The starting design was a 120-residue nanobody, modelled against the 3-hydroxyacyl-[acyl-carrier-protein] dehydratase FabZ from Actinomycetes. All structures and binding outcomes here were in silico predictions, not measurements.

Target sequence: MMTASAIKATLPHRFPMLLVDRVVELVPGERLTALKAVTCNEPWYRDVPDGAPEDAYGYPPVLLVESWCQAAGVLAAWDTPNPDVLSGQVMLFGGISGVRFHDQVLPGDVLEHRVRLIRALTDTVIFEGETLADGRTVVEIGRVVMATRPASELAAGGPVQAMSAG

Starting nanobody: QVQLQESGGGLVQPGGSLRLSCAASGSLSSISIMGWYRQTPGNQRELVATIFSDGFTLYADSLKGRFTISRENAENTVYLQMNSLKPEDTAIYYCKYSYFARGGIRYSYWGQGTQVTVSS

Predicted complex (target, then binder):
Amino acid sequence: MMTASAIKATLPHRFPMLLVDRVVELVPGERLTALKAVTCNEPWYRDVPDGAPEDAYGYPPVLLVESWCQAAGVLAAWDTPNPDVLSGQVMLFGGISGVRFHDQVLPGDVLEHRVRLIRALTDTVIFEGETLADGRTVVEIGRVVMATRPASELAAGGPVQAMSAG
Amino acid sequence: QVQLQESGGGLVQPGGSLRLSCAASGSLSSISIMGWYRQTPGNQRELVATIFSDGFTLYADSLKGRFTISRENAENTVYLQMNSLKPEDTAIYYCKYSYFARGGIRYSYWGQGTQVTVSS
């Protein structure tokens, strides 16, 4: 089980955008299961008025997907070591498709992100999976593409382009 | 810049033990990952074990139970205790140090490698 400190060593995200709390299963090159607790004390709820109905506390769908993508980023860190990269590397989001939302997420839910590696190329990884809450699927994700690039290419003004799954 | 000093490799008979060590120095991070990888000629480096600054460990499935990774954060040193060694454990063993810097950039540093040879 990876806890917050280990996750922060694997991901660059920090408060308030670190949206993975624990990794409960990690099989390098294959799959990962991660948890995110949803609480009333999330920044996205700051403007929900007193007396609002329960569905006003729906976890924002874009952040649900972001949380899943961060879990995928943890799995991506363990695919293949590259001894030749000395200038530093960044992981960039290349694209997403096949997203289906099935249910609302509310405070008190614990998200279980399930991530599976579909394909690993030299500098590109492709994932699929889903998120569950209380045993029920809340979102399915058909495909996410992530790319690893040398940090020097960003400093040199090189283009960053999404890779489209064909 | 991070420098890694590996030691502890050598020749050992099957069933024997070795303890590898790797000391990190330079511009170190309080949140870091250290680990051991190994490489045979013509193959990619493969994970042996990793350990995080908080003590979380990850092992290659085939090596769990025979190898133990440990870390002394005050000395920035990682150890790999290798027991019940087999000829197939023969490889160059590399220490790795990794952390995130400003801007979301991950830096990784490798040692020069230490040879482990298991033969009768």
């Amino acid at each position: 089980m990876m806890t917050a400190s280990a996750i922060k060593a694997t991901l660059p995200h920090r408060f308030p955008m670190l949206l993975v709390d624990r990794v409960v299963e990690l099989v390098p090159g294959e799959r990962l299961t991660a948890l995110k607790a949803v609480t009333c004390n999330e920044p996205w709820y700051r403007d929900v008025p007193d007396g609002a109905p329960e569905d006003a506390y729906g976890y924002p769908p874009v952040l649900l997907v972001e949380s899943w993508c961060q879990a995928a980023g943890v799995l991506a860190a363990w695919d293949t070591p590259n001894p030749d990269v000395l200038s530093g590397q960044v992981m960039l989001f290349g694209g997403i498709s096949g997203v289906r939302f099935h249910d609302q997420v509310l405070p008190g839910d614990v998200l279980e992100h399930r991530v599976r590696l579909i394909r690993a190329l030299t500098d590109t990884v492709i994932f699929e999976g889903e998120t569950l809450a209380d045993g029920r699927t809340v979102v399915e994700i058909g495909r996410v593409v992530m790319a690893t690039r040398p940090a020097s290419e960003l400093a040199a003004g090189g283009p960053v382009q999404a890779m489209s799954a064909g | 810049q991070v420098q890694l000093q590996e030691s502890g490799g050598g020749l050992v008979q099957p069933g024997g033990s070795l303890r590898l060590s790797c000391a990190a120095s330079g511009s170190l991070s309080s949140i870091s990952i250290m680990g051991w990888y190994r490489q045979t000629p013509g193959n990619q480096r493969e994970l042996v074990a990793t350990i995080f600054s908080d003590g979380f460990t990850l092992y290659a499935d085939s090596l769990k139970g025979r190898f133990t990774i440990s870390r002394e954060n005050a000395e920035n040193t990682v150890y790999l205790q290798m027991n019940s060694l087999k000829p197939e454990d023969t490889a160059i063993y590399y220490c790795k140090y990794s952390y995130f810097a400003r801007g979301g950039i991950r830096y990784s540093y490798w040692g020069q490698g230490t040879q482990v040879t298991v033969s009768s």

With each chain numbered sequentially, the binder's CDR1 and CDR2 lay against the target's N-terminal helix and Trp78, with binder Phe52 touching both. CDR3 reached from the end of that helix to the target's Ser87–Val90 stretch.

The first round combined Asp54→Leu and Leu58→Tyr in CDR2 with Gly104→Asn in CDR3, and there was reason to expect much weaker binding. No reliable pose emerged. Asp54 had hydrogen-bonded to target Thr3 and the Ala6 backbone, Leu58 had rested on target Leu26 and Trp78, and Gly104 had only grazed the surface. Lost hydrogen bonds or added bulk could each have been responsible.

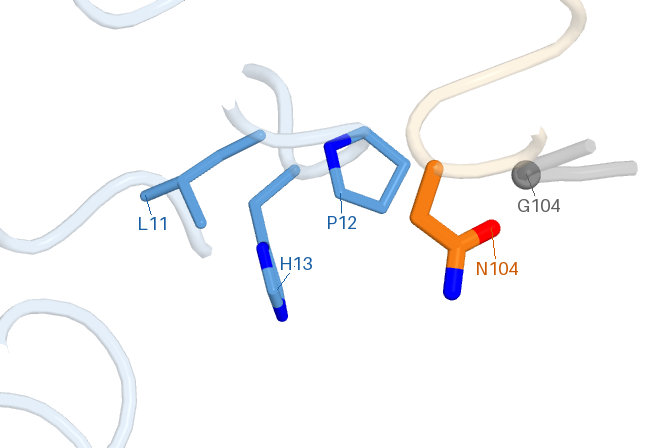
Gly104→Asn overlaid on the parent pose near target Leu11, Pro12 and His13, with the old residue gray, the new one orange and the target blue. In every panel, a dashed line is a polar contact in that particular model; the description keeps to bonds found in a majority of the models.

Round 2 took Asp54→Met alone, and the nanobody was predicted to bind more loosely. The model could not place it with confidence. Methionine cannot reproduce aspartate's hydrogen bonds at the start of the target helix, which this parent sequence may have needed.

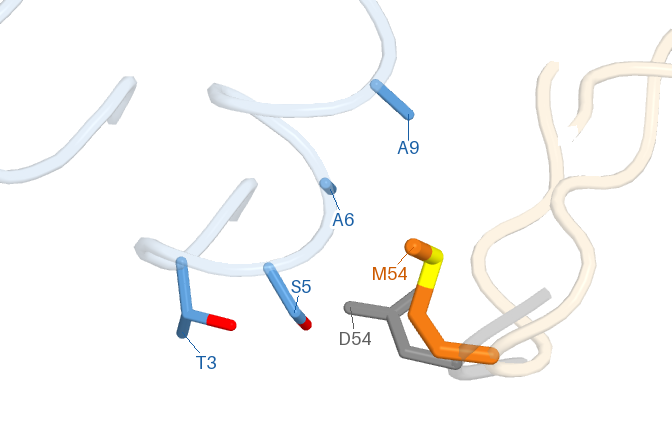
Asp54→Met beside target Thr3, Ser5, Ala6 and Ala9.

In round 3, according to the model, Ile33→Leu, Gly104→Leu and Ile105→Ala together decreased binding sharply. Again there was no dependable pose. In CDR1, Ile33 had touched target Ala9 and Trp78; in CDR3, Ile105 had covered target Gly88, Val90 and Ala151. Alanine offers less nonpolar surface, and leucine might have crowded the glycine site, but the effects were inseparable.

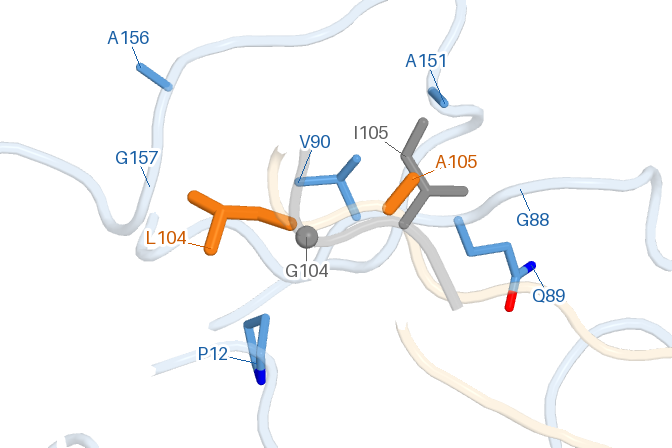
Ile105→Ala and Gly104→Leu near target Pro12, Gly88, Gln89, Val90 and Ala151.

Round 4 paired Phe100→Gln with Ile105→Val in CDR3, a variant expected to come out ahead of the parent if tested. Phe100 had spanned target Ala9 through Pro12, whereas glutamine touched only Leu11 and Pro12. Valine kept isoleucine's partners. Slimmer side chains may have let the loop settle better, though the contacts did not explain the gain. This became the parent sequence.

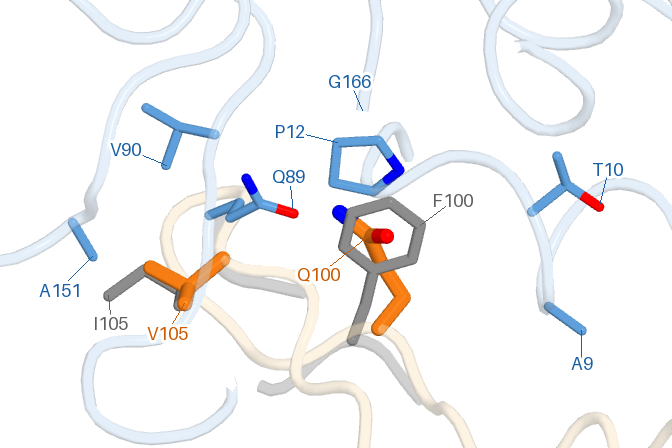
Phe100→Gln and Ile105→Val near target Ala9, Thr10, Pro12, Val90 and Ala151.

Introduced into the new parent in round 5, Asp54→Met produced a predicted gain in binding. Here Asp54 no longer made its hydrogen bonds and merely leaned on target Ser5. Methionine contacted both Ser5 and Ala6, although binder Ile33 lost touch with target Ala9. The reversal from round 2 suggested that nonpolar packing paid off once the aspartate had no bonds to lose. Met54 was carried forward.

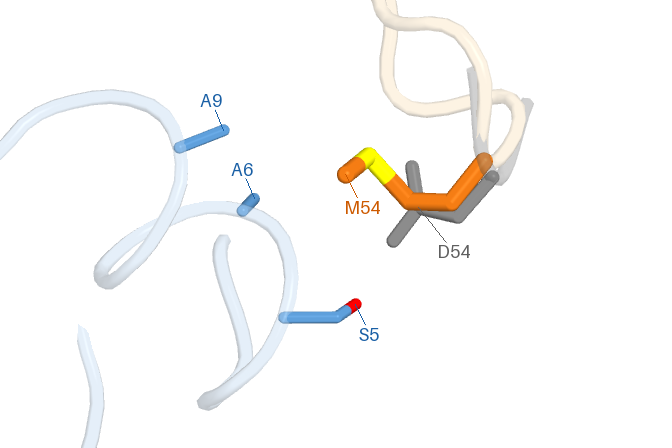
Asp54→Met against target Ser5, Ala6 and Ala9.

With Phe56→Tyr, Thr57→Ser and Val105→Ile in round 6, the modelled binder engaged the target about as before. In CDR2, position 56 still lay on target Met1, Met2 and Ala6, and position 57 had no persistent contact with either side chain. Isoleucine covered the same patch as valine. The parent was retained.

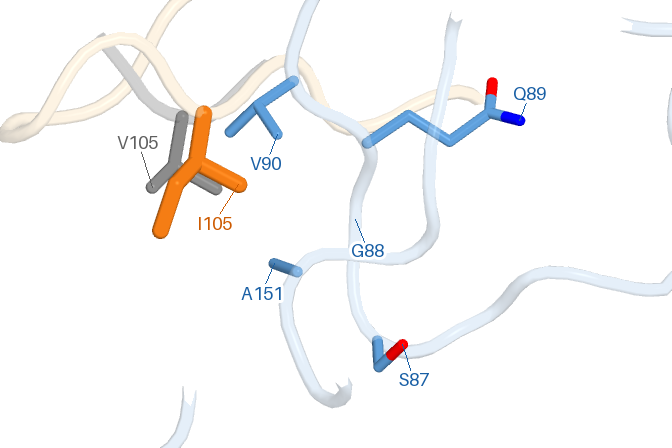
Val105→Ile beside target Ser87 to Val90 and Ala151.

Round 7 isolated Phe56→Tyr, with reason to expect neither stronger nor weaker binding. Both rings met the same three target residues, and the hydroxyl found no hydrogen-bond partner on the target. Phe56 stayed for the time being.

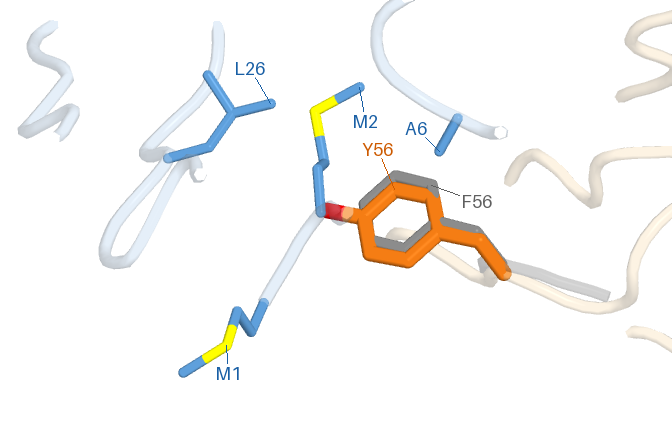
Phe56→Tyr near target Met1, Met2, Ala6 and Leu26.

As for Arg106→Gln in round 8, predicted binding was far looser, without a trustworthy pose. This CDR3 arginine had hydrogen-bonded to the backbone of target Ala9 and Thr10, while its own backbone paired with target Gln89. Carbonyls at a helix's C-terminal end suit a long, positively charged donor, and glutamine was probably too short and lacked the charge.

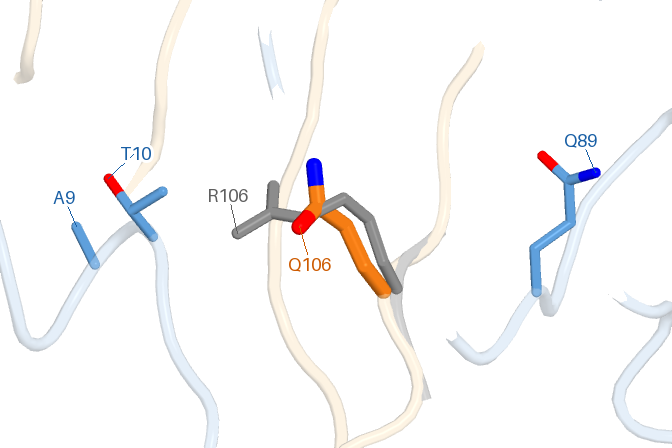
Arg106→Gln overlaid on the parent pose by target Ala9, Thr10 and Gln89.

Round 9 brought Ile31→Met, Gly103→Gln and Arg106→Ser, which the model said greatly decreased binding. The pose was unresolved. Ile31 in CDR1 had touched target Ala9, and Gly103 in CDR3 had brushed target Val160. Given round 8, losing the arginine may have sufficed, but the other mutations could have contributed.

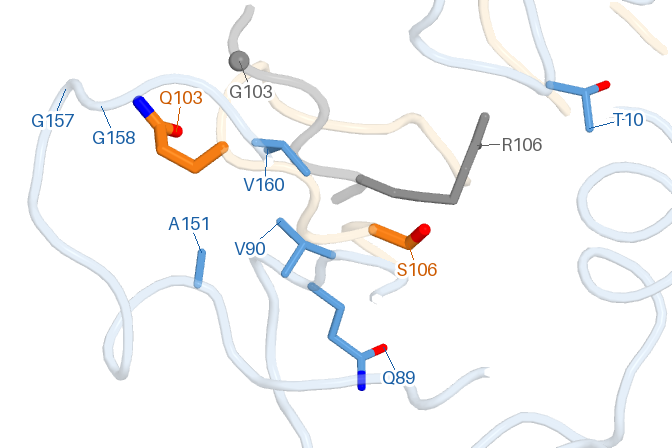
Arg106→Ser and Gly103→Gln overlaid on the parent pose near target Thr10, Gln89, Val90 and Val160.

If tested, round 10's Tyr107→Ile should fall far behind the parent sequence, by the model's reckoning. No convincing placement was found. The CDR3 tyrosine had lain against target Ser87 and Gly88, where glycine leaves the backbone exposed. A flat ring plausibly fitted there better than a branched side chain.

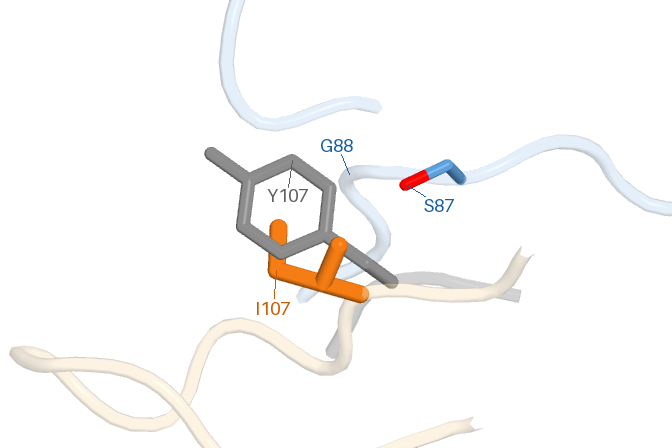
Tyr107→Ile beside target Ser87 and Gly88.

Introduced in round 11, Arg106→Gly produced a large computed loss in binding. Glycine made backbone hydrogen bonds with target Gly88 and Gln89, binder Ser108 gained one to target Ser87, and binder Gln100 shifted from target Pro12 to Thr10. The bonds to the helix end were gone, however, and extra backbone pairing apparently could not replace them.

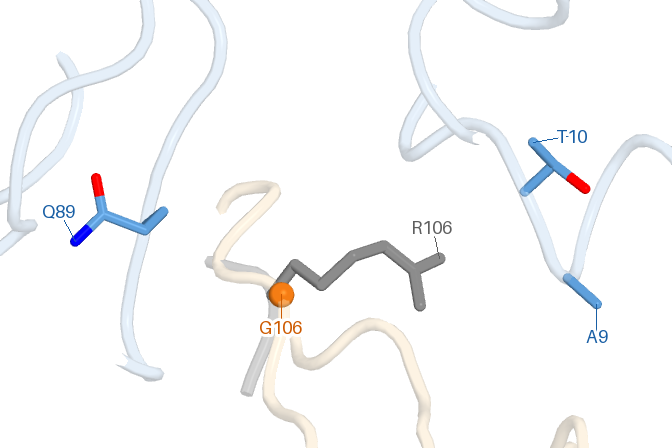
Arg106→Gly near target Ala9, Thr10 and Gln89.

Carrying Phe56→Glu, Tyr59→Arg and Gly104→Ser in round 12, the nanobody was predicted to bind much less readily. Glutamate traded the ring's packing for a hydrogen bond to target Thr3. Position 59 in CDR2 remained without steady contact, and Ser104 settled on target Pro12. Binder Ile33 regained target Ala9, but binder Met54 and Leu58 lost target Ala6 and Pro28, respectively. Putting a charge on the methionine-rich patch was a likely cost, though it was not isolated.

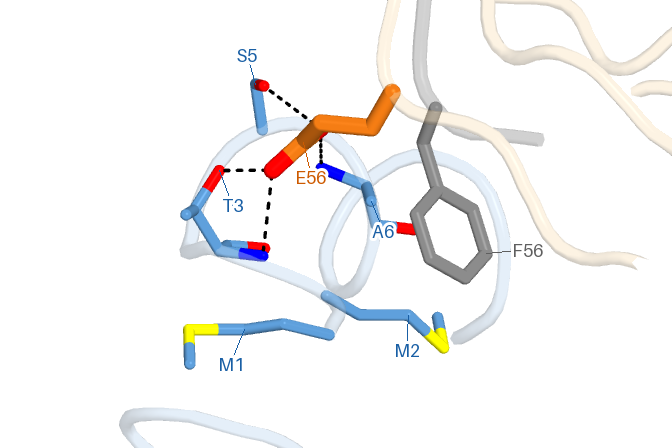
Phe56→Glu near target Met1, Met2, Thr3, Ser5 and Ala6.

Round 13 combined Thr50→Val, Phe56→Tyr and Tyr107→Phe, and there was reason to expect stronger binding. All three positions kept their partners. Binder Ile33 picked up target Trp78, while binder Phe52 lost target Met2. At CDR2 position 50, valine replaced a hydroxyl with a methyl against Trp78, plausibly a better match for the indole. Tyr56 alone had been neutral, pointing toward the other mutations without separating them. All three entered the parent sequence.

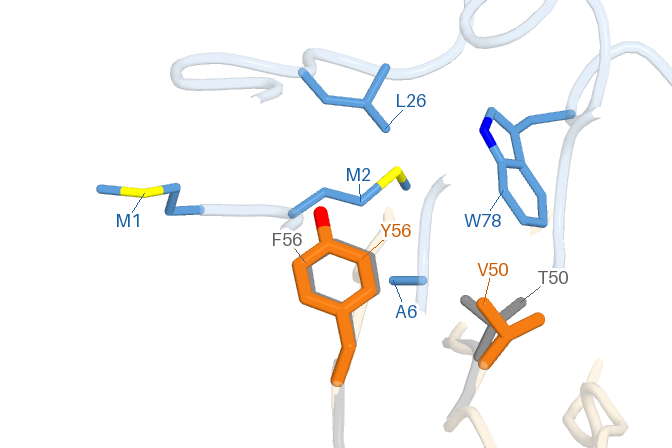
Phe56→Tyr and Thr50→Val near target Met1, Met2, Ala6, Leu26 and Trp78.

Round 14 took Val50→Thr with Phe107→Ile, and modelled binding was far looser. No pose was credible. The mutations returned a hydroxyl to the position facing target Trp78 and removed the ring from target Ser87 and Gly88. Since Thr50 had been tolerated earlier, Ile107 was the likelier cause, echoing round 10.

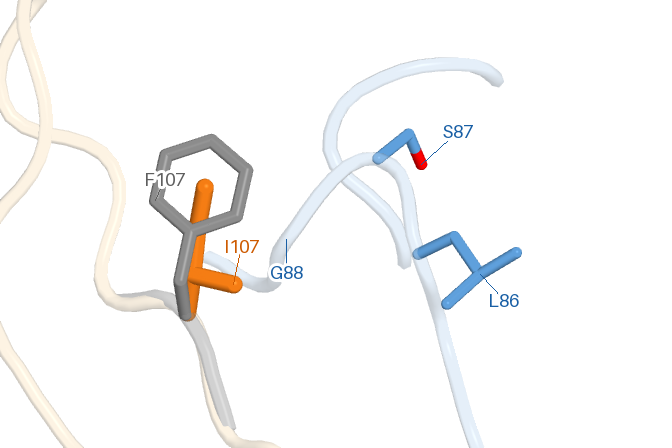
Phe107→Ile overlaid on the parent pose by target Leu86, Ser87 and Gly88.

In round 15, according to the model, Ile33→Pro, Gly103→Glu and Arg106→Gly decreased binding severely. The nanobody adopted a different pose. Position 33 left target Trp78 for Met17, Val62, Leu63 and Glu66, position 103 lost its faint contact with target Val90, and Gly106 only skimmed target Trp44 and Val48. Removing the arginine may have released the original site, although proline could also have distorted CDR1.

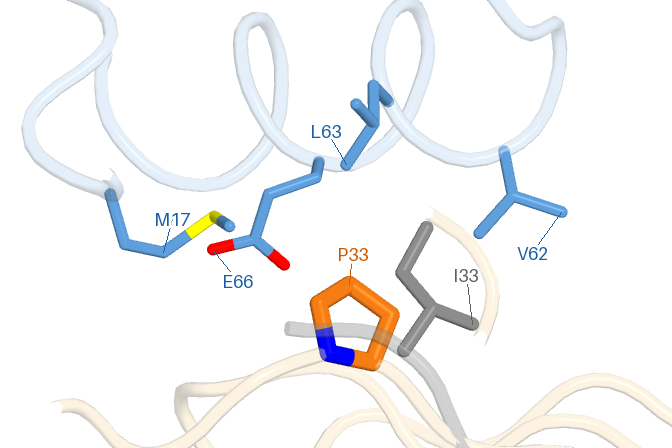
Ile33→Pro by target Met17, Val62, Leu63 and Glu66, with the parent overlaid on the variant's pose.

The round 13 design was the best overall, with a confidently modelled interface and far better predicted binding than the start. It carried Thr50→Val, Asp54→Met, Phe56→Tyr, Phe100→Gln, Ile105→Val and Tyr107→Phe.

Final nanobody: QVQLQESGGGLVQPGGSLRLSCAASGSLSSISIMGWYRQTPGNQRELVAVIFSMGYTLYADSLKGRFTISRENAENTVYLQMNSLKPEDTAIYYCKYSYQARGGVRFSYWGQGTQVTVSS

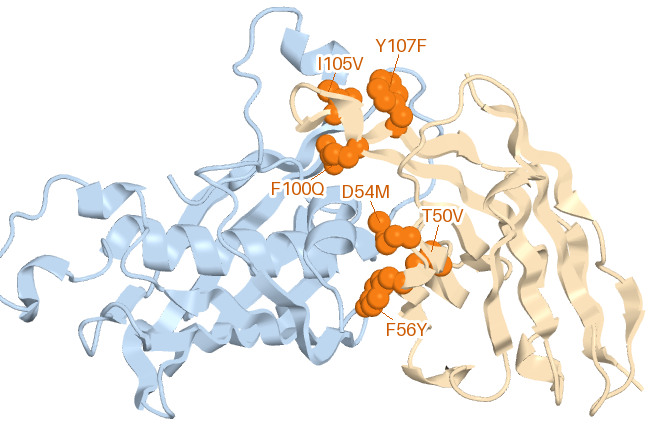
The final complex, with the target pale blue, the binder pale orange and the mutated side chains as orange spheres.

For this target, the predictions favored Arg106 bonding to the backbone of target Ala9 and Thr10, and an aromatic ring at binder position 107 over target Ser87 and Gly88. They also favored largely nonpolar coverage elsewhere: binder Ile33, Val50, Phe52 and Leu58 around target Trp78, phenylalanine or tyrosine at 56 on the N-terminal methionines, and valine or isoleucine at 105 against target Val90 and Ala151. Met54 helped only in the background containing Gln100 and Val105. The clearest things to avoid were replacing Arg106 and putting isoleucine at 107. Charge at 56 and side chains at glycines 103 and 104 also fared poorly, but were only tried alongside other mutations.